# Fitting a minibinder to the sheet of an archaeal regulator

The surface this binder covers is a β-sheet, with a largely hydrophobic face, an exposed edge strand and charged residues around the rim. It belongs to a putative transcriptional regulator with a CopG/Arc/MetJ DNA-binding domain and a metal-binding domain, from Methanoregula formicica.

The target sequence, possibly a single domain of that protein: MGNRLNQWKDGGCNAMKVQQEQRGAMTVIYDYSQKSVWLTLEHVQHRYSGIIRASVRSQMTENLGMVVMLLKGQDDQCASLLEQLKAKKGVRSVNLTVIPPEQ

The starting minibinder, 84 residues long: QPKSQAKKVLKTVLELIKEFQKYLKDHKQVIKFKKFIKIIYILLDGIDDEEVEFEYVNDPDKGKISLEIYLGGNKYKITVFKKQ

Folding the sequences together gives this model.
């Protein structure tokens, strides 16, 4: 163990009962006739890689694509990702479903 | 060999989708996850076809594994991220 208080998880508030990460699914519809949207999506996913467990991106037509991301992380990071994607040029919609933690 | 690795990526994502689906109570969200499961099964079936093109990339510096598959005129990209 380091000399930091990294053992919060062990000695804190019984982390197994209280401090669970949130799970969610984020679905993004994007228009990649905007050339930069591919790179933008890659950069955003890399930036938030700490909360993204997996992503599936489907390029369905010349102009429309869909990406779904399976998220596990802090609520504020999930909300930050949502707001970042909503603001990007070429993103037509973003939907986030937060799944409650196990009981 | 490369096909086996691609299948592992697809199966990993399938298991993750199914795990997340167990906690969904909203009927609309269950339907969305079923569609993604169908996509993964389509890709699993298609990747056994010797004529299907795919690219597998393990990027340990970025903590991710990526799989690109070209099937039925569509491009799919699956990425699995290492935790932490």
């Amino acid at each position: 163990m380091g000399n930091r208080l990294n053992q919060w998880k062990d000695g804190g508030c019984n982390a197994m009962k209280v401090q669970q990460e949130q799970r969610g699914a984020m679905t993004v519809i994007y228009d990649y006739s905007q050339k930069s949207v591919w790179l933008t999506l890659e950069h955003v996913q890399h930036r938030y890689s700490g909360i993204i467990r997996a992503s599936v991106r489907s390029q369905m037509t010349e102009n429309l694509g869909m990406v779904v991301m399976l998220l596990k992380g802090q609520d504020d990071q999930c909300a930050s990702l949502l707001e970042q994607l909503k603001a990007k040029k070429g993103v037509r919609s973003v939907n986030l479903t937060v799944i409650p933690p196990e009981q | 060999q490369p096909k086996s690795q691609a299948k592992k990526v697809l199966k990993t994502v399938l298991e993750l989708i199914k795990e997340f689906q167990k906690y969904l109570k909203d009927h609309k969200q269950v339907i969305k996850f079923k569609k993604f499961i169908k996509i993964i099964y389509i890709l699993l079936d298609g990747i056994d076809d010797e004529e299907v093109e795919f690219e597998y990339v393990n990027d340990p510096d970025k903590g991710k594994i990526s799989l690109e598959i070209y099937l039925g005129g569509n491009k799919y990209k699956i990425t699995v991220f290492k935790k932490q």

All structures and binding effects here are computed, and none is measured. The binder lays its first two helices across the sheet and pairs its third strand with the edge. Each step mutates the incumbent, the best design so far, and its mutations carry forward only if the variant scores above it.

## The edge strand and its surroundings

What does K77Q/T79V do in the binder's third strand? It brings a predicted loss. Both positions keep their backbone hydrogen bonds, to target Arg57 and Ser55. Gln77 gains contact with target Trp38 but lacks the lysine's salt bridge to target Glu42, and binder Tyr23 leaves target Glu102. Preserving the strand pairing is apparently not enough.

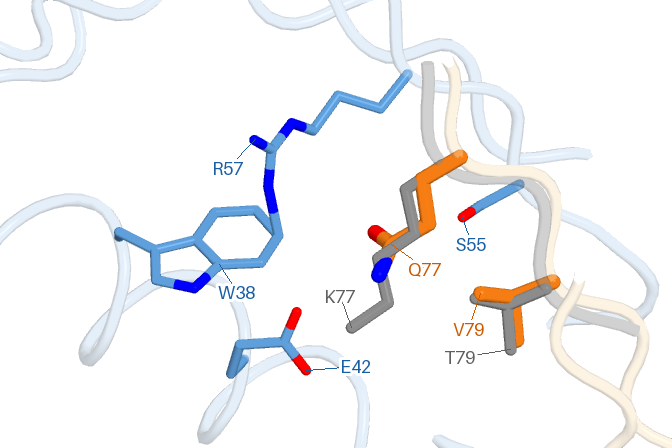
K77Q/T79V, with old side chains gray, new ones orange, and target Trp38, Glu42, Ser55 and Arg57 blue. Each close-up shows one of several predicted models, with close polar atoms joined by dashes; the text goes by what most predictions agree on, which may be fewer bonds.

How does N74D/K77W fare on the same strand? It scores below the incumbent. Trp77 stays against target Arg57 but has no bridge to target Glu42, while Asp74 gives up a faint contact with target Gln59. Binder Tyr23 again leaves target Glu102, and no single change can be blamed.

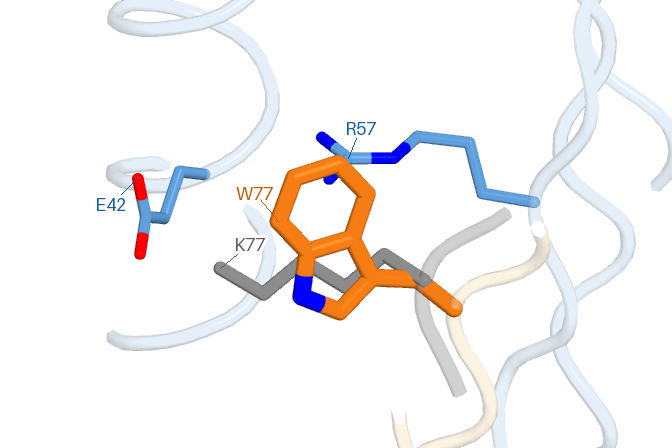
K77W beside target Glu42 and Arg57.

What about L16F/K77E, which enlarges a first-helix residue and reverses a charge? The predicted loss is large. Leu16 had rested against target Arg53, and Lys77 had paired with target Glu42. Crowding and repulsion between acids are both plausible, but the variant cannot be placed reliably enough to tell.

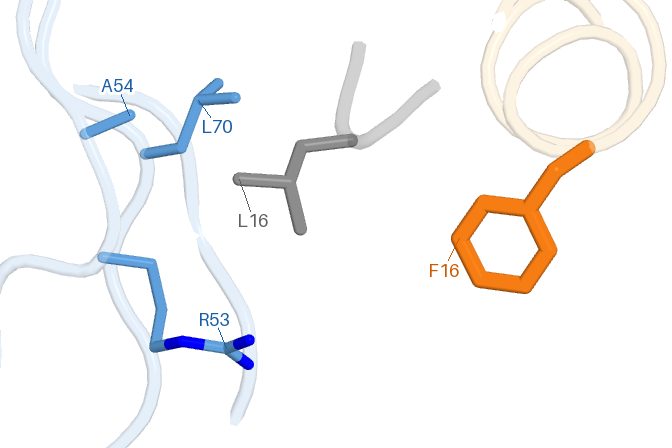
L16F, overlaid on the earlier design's pose, with target Arg53, Ala54 and Leu70.

Suppose the third strand's aromatics change, in Y76W/F81I? This is expected to reduce affinity sharply. In the incumbent, Tyr76 lies on target Ser58, and Phe81 sits among target Ser49, Ile52 and Arg53. A bulkier indole or a branched isoleucine may fit poorly, though no dependable binding arrangement emerges to inspect.

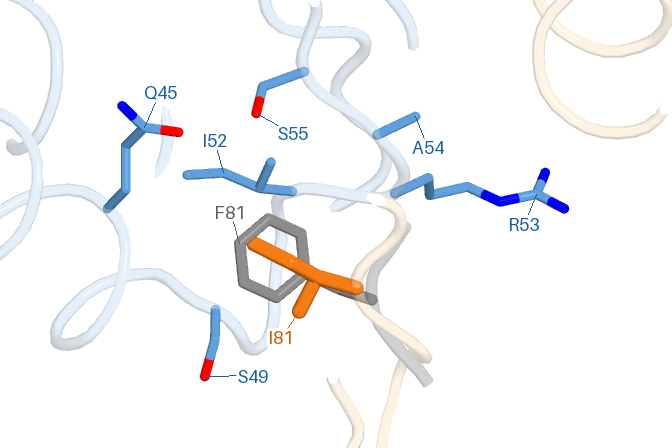
F81I near target Ser49, Ile52 and Arg53.

## The first helix and the rim

What happens when Y23R/Y76E turns two tyrosines into charges? The variant scores far below the incumbent, and its position on the target is uncertain. Tyr23, ending the first helix, had contacted target Ile99 and Glu102, while Tyr76 had covered target Ser58. Either substitution could be responsible.

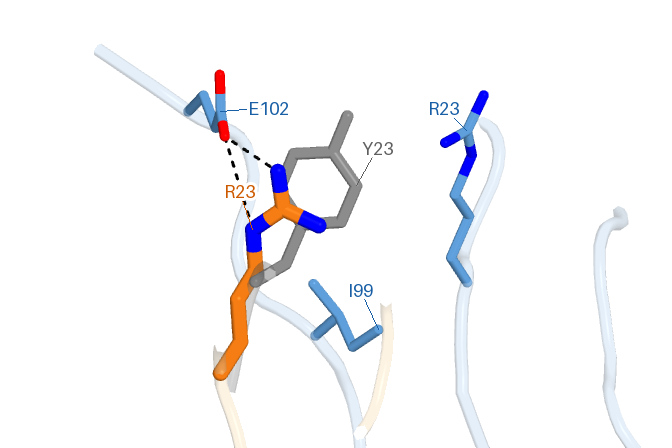
Binder Y23R with target Arg23, Ile99 and Glu102.

And if side chains shrink, as in Y23G/I78V? The result is a predicted gain and a new incumbent. Gly23 only grazes target Ile99 and Pro100, and Val78 touches target Val56 more lightly than isoleucine did. These thinner contacts do not explain the gain, but they suggest that the Tyr23 ring is dispensable.

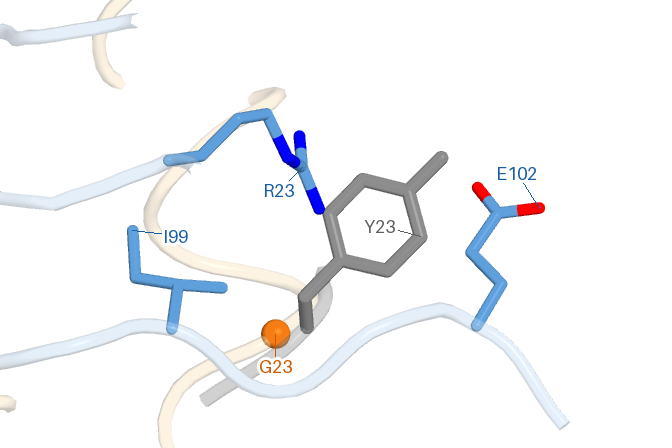
Binder Y23G with target Arg23, Ile99 and Glu102.

Where does F20D/V78Q lead? It leads to a large predicted loss, with no trustworthy model of the complex. Binder Phe20 had nestled among target Arg23, Gly24, Leu70, Leu71 and Ile99, and Val78 had adjoined target Val56. Burying polar groups means stripping away their water, a cost these partly greasy sites probably cannot repay.

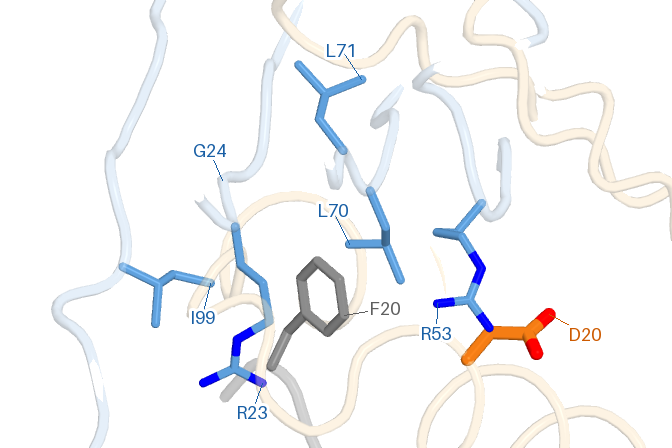
F20D, overlaid on the earlier design's pose, with target Arg23, Leu70, Leu71 and Ile99.

## The sheet face and its borders

What follows from trimming the second helix with F33A/F36L? Predicted affinity hardly changes, so the incumbent stays. Phe33 had covered target Ala25 and Leu70, and Phe36 target Met66 and Val68. Ala33 now meets target Val56, which Leu36 brushes, and binder His27 takes over from Gln29 in bonding to target Thr97. This rearrangement may offset the missing rings.

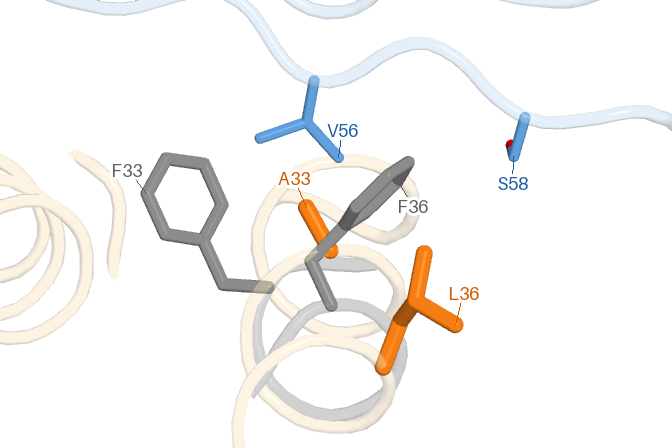
F33A/F36L, with the old binder overlaid on the new pose, near target Val56 and Ser58.

How does G23E/K75T compare? It is expected to reduce affinity. Binder Glu23 forms a salt bridge with target Arg23, but also approaches the like charge of target Glu102. On the third strand, Thr75 loses the lysine's contact with target Trp38 and merely skims the edge strand. These costs may outweigh the new bridge.

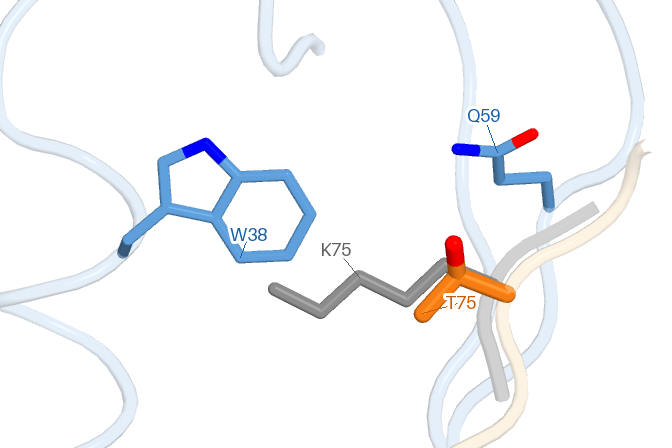
K75T with target Trp38 and Gln59.

What does F20Y/K82N bring? It scores above the incumbent and replaces it. Tyr20 keeps the phenylalanine's neighbours, reaches target Arg53 and hydrogen-bonds to the backbone of target Leu71. Elsewhere, binder Leu16 leaves target Arg53, and binder Lys77 meets target Trp38. Loop position 82 has no steady contact before or after, so the likelier cause is the tyrosine, which adds a polar bond while keeping the ring.

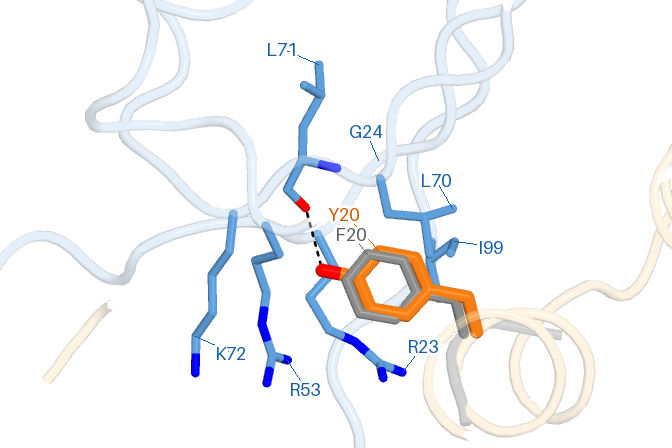
F20Y among target Arg23, Arg53, Leu70, Leu71 and Ile99.

## Along the paired strands

What is the effect of K77L/T79S? The variant scores about level and is not kept. The backbone bonds to target Arg57 and Ser55 persist, and Leu77 lies against target Trp38 and Arg57 without bridging to Glu42. In this setting, at least, nonpolar contact seems able to stand in for that salt bridge.

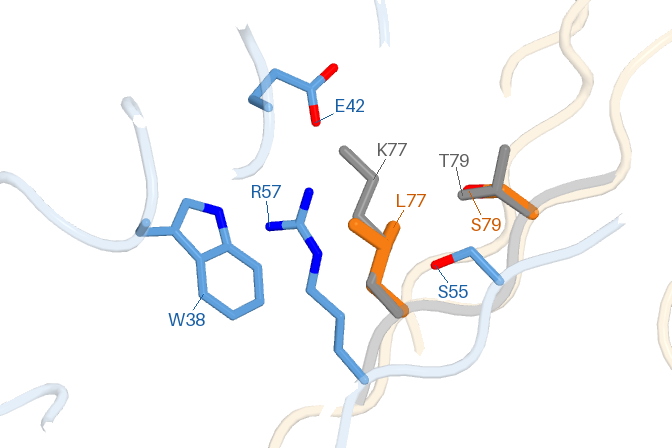
K77L/T79S with target Trp38, Glu42, Ser55 and Arg57.

How about Y76D/K83F, removing a ring from the strand and adding one to the tail? A large predicted loss follows, and the binder's placement becomes unclear. Lys83 had only grazed the target loop from Gly50 to Ile52. Suspicion falls on removing Tyr76 from target Ser58, as in earlier steps, although the tail mutation could contribute.

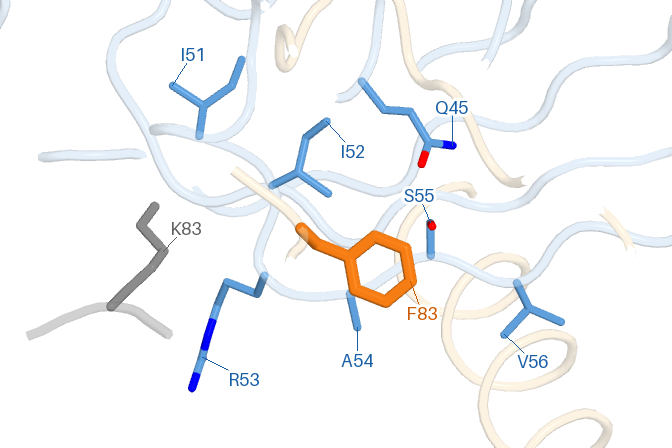
K83F, overlaid on the earlier design's pose, near target Ile51, Ile52 and Arg53.

What comes of I40V/Y76R? It scores far below the incumbent. The binder docks differently, with second-helix residue 40 moving from target Val56 to Val68, and Arg76 finds no lasting partner in place of target Ser58. Neither charge appears to substitute for Tyr76, though each is tested alongside another mutation.

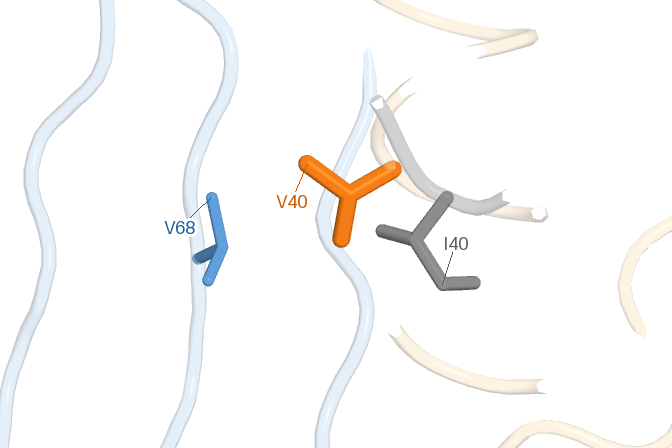
I40V, with the old binder overlaid on the new pose, beside target Val68.

## The second helix and the neighbouring strands

What if K32I/V80K removes one lysine and introduces another? The pair is expected to enhance affinity and gives a new incumbent. Lys32 had scarcely reached target Thr27 and Asn95, whereas Ile32 settles against target Thr27 and Met66. Lys80, like the valine, only brushes target Arg53 and Ala54. Binder Val13 and Ile17 gain contacts with target Ala54 and Leu70, and binder Gln29 trades its hydrogen bond to target Thr97 for one to Thr27. Wider hydrophobic coverage is a plausible explanation, though neither mutation is isolated.

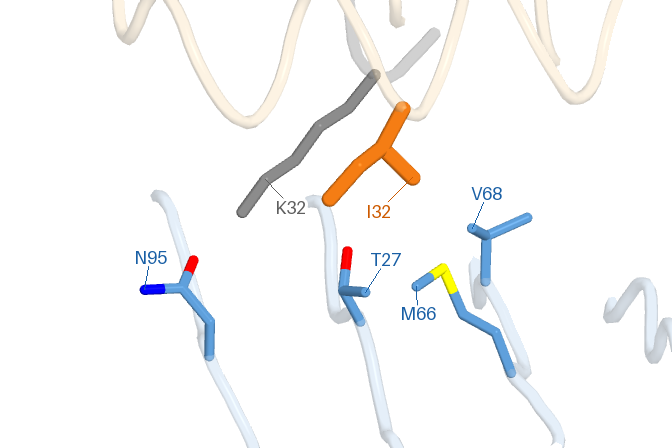
K32I with target Thr27, Met66, Val68 and Asn95.

Where does Q29E/F81Y land? It is predicted to be about neutral, and the incumbent stands. Glu29 hydrogen-bonds to target Asn95 and Thr97 instead of Asn95 and Thr27. Tyr81 keeps the ring's contacts and adds a hydrogen bond to target Gln45, so an extra bond does not guarantee a gain.

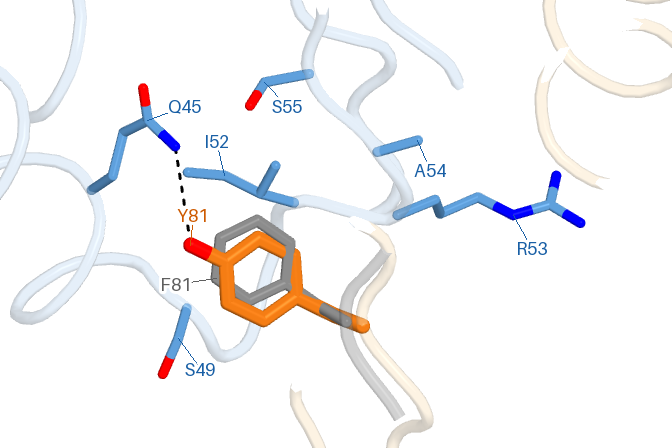
F81Y with target Gln45, Ser49, Ile52 and Arg53.

What does shortening two glutamines with Q29A/Q84N do? Expected affinity stays much the same, and the variant is set aside. Ala29 cannot bond to target Thr27 or Asn95, binder Ile32 leaves target Met66, and terminal Asn84 loses a glancing contact with target Glu21 and Arg53. Gln29's bonds seem to add little, perhaps because water serves equally well.

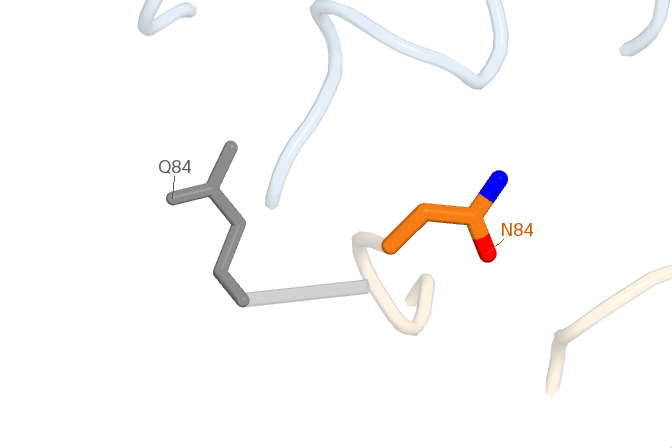
Q84N, with the old binder overlaid on the new pose and no target residue near enough to draw.

How does K64H/F81T perform in the second and third strands? It gives a predicted loss. His64 lacks the lysine's salt bridge to target Glu42, and Thr81 abandons target Ser49, Ile52 and Arg53, backbone bond included. The binder shifts, gaining contacts with target Ala25 while its Val13, Ile17 and Leu24 shed hydrophobic ones. Either the bridge or the ring may have helped hold it in place.

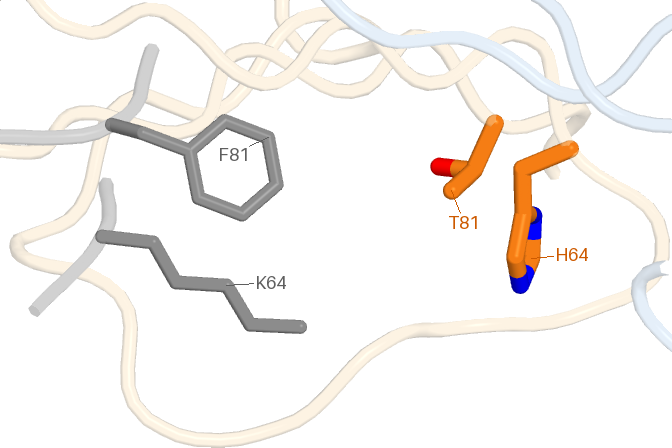
K64H/F81T, with the old binder overlaid on the new pose and no target residue near enough to draw.

What do prolines do in those strands, in K64P/K77P? They are expected to reduce affinity greatly. The binder adopts another orientation, with no bridge from either position to target Glu42, and Pro64 just grazes target Arg57. Proline has no amide hydrogen and constrains the backbone, which probably explains why position 77 stops pairing with target Arg57.

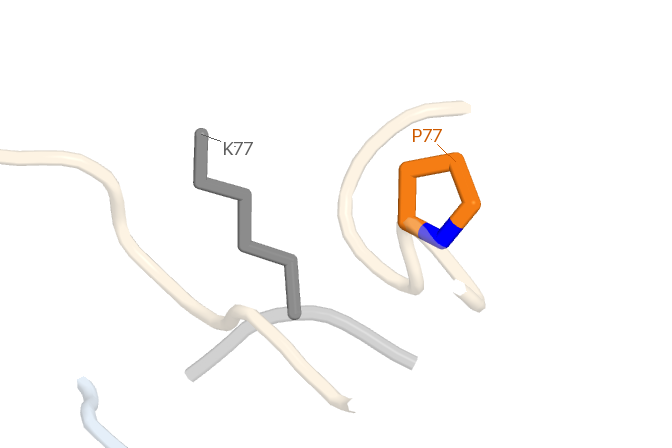
K77P, with the old binder overlaid on the new pose and no target residue near enough to draw.

And F36L/K75P? It scores about even with the incumbent, which remains. Leu36 retains target Val56 and Val68 but gives up Ser58, Met60 and Met66. Pro75 rests against target Gln59 without the former backbone bonding. This end of the strand pairing appears more forgiving than its middle.

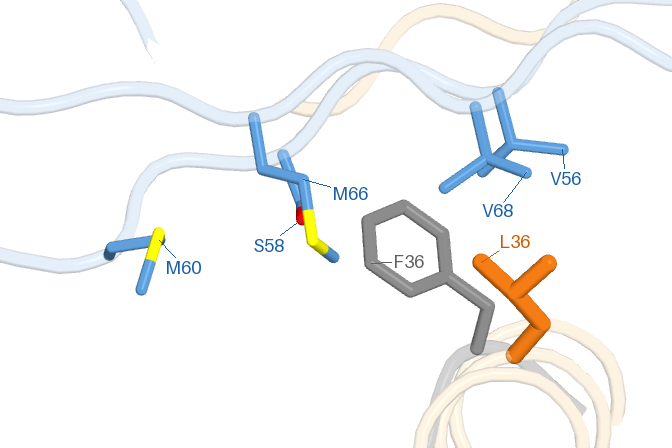
F36L with target Val56, Ser58, Met60, Met66 and Val68.

## The whole interface

The best design carries F20Y/Y23G/K32I/I78V/V80K/K82N and scores far above the start, with a confidently predicted interface.

Its sequence: QPKSQAKKVLKTVLELIKEYQKGLKDHKQVIIFKKFIKIIYILLDGIDDEEVEFEYVNDPDKGKISLEIYLGGNKYKVTKFNKQ

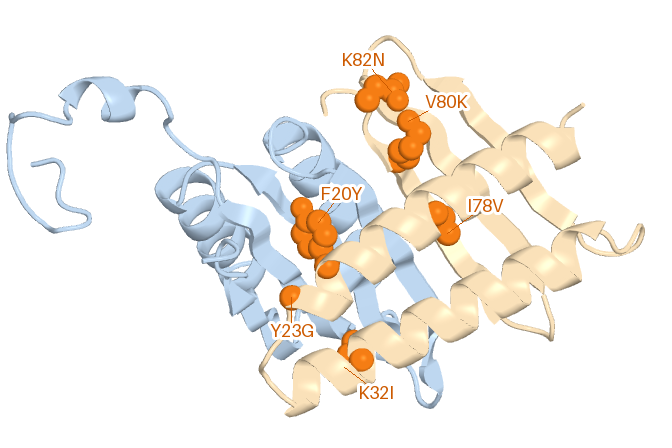
The final complex, with the target pale blue, the binder pale orange and side chains that differ from the start as orange spheres.

What, then, does this target want? On the sheet face, the predictions favor an aromatic at binder position 20, especially a tyrosine reaching the backbone of target Leu71, and a hydrophobic residue at 32 against target Thr27 and Met66. Small residues suffice at binder positions 23 and 78, while 29, 33 and 36 allow some latitude.

Along the edge, they favor a strand paired through binder positions 77 and 79, with tyrosine at 76, an aromatic at 81 and a lysine near target Glu42, although leucine can serve at 77. They disfavor charge at binder positions 20 and 76, an acid at 77 and proline in the middle of the pairing. Because the mutations always come in pairs, each of these preferences remains an inference.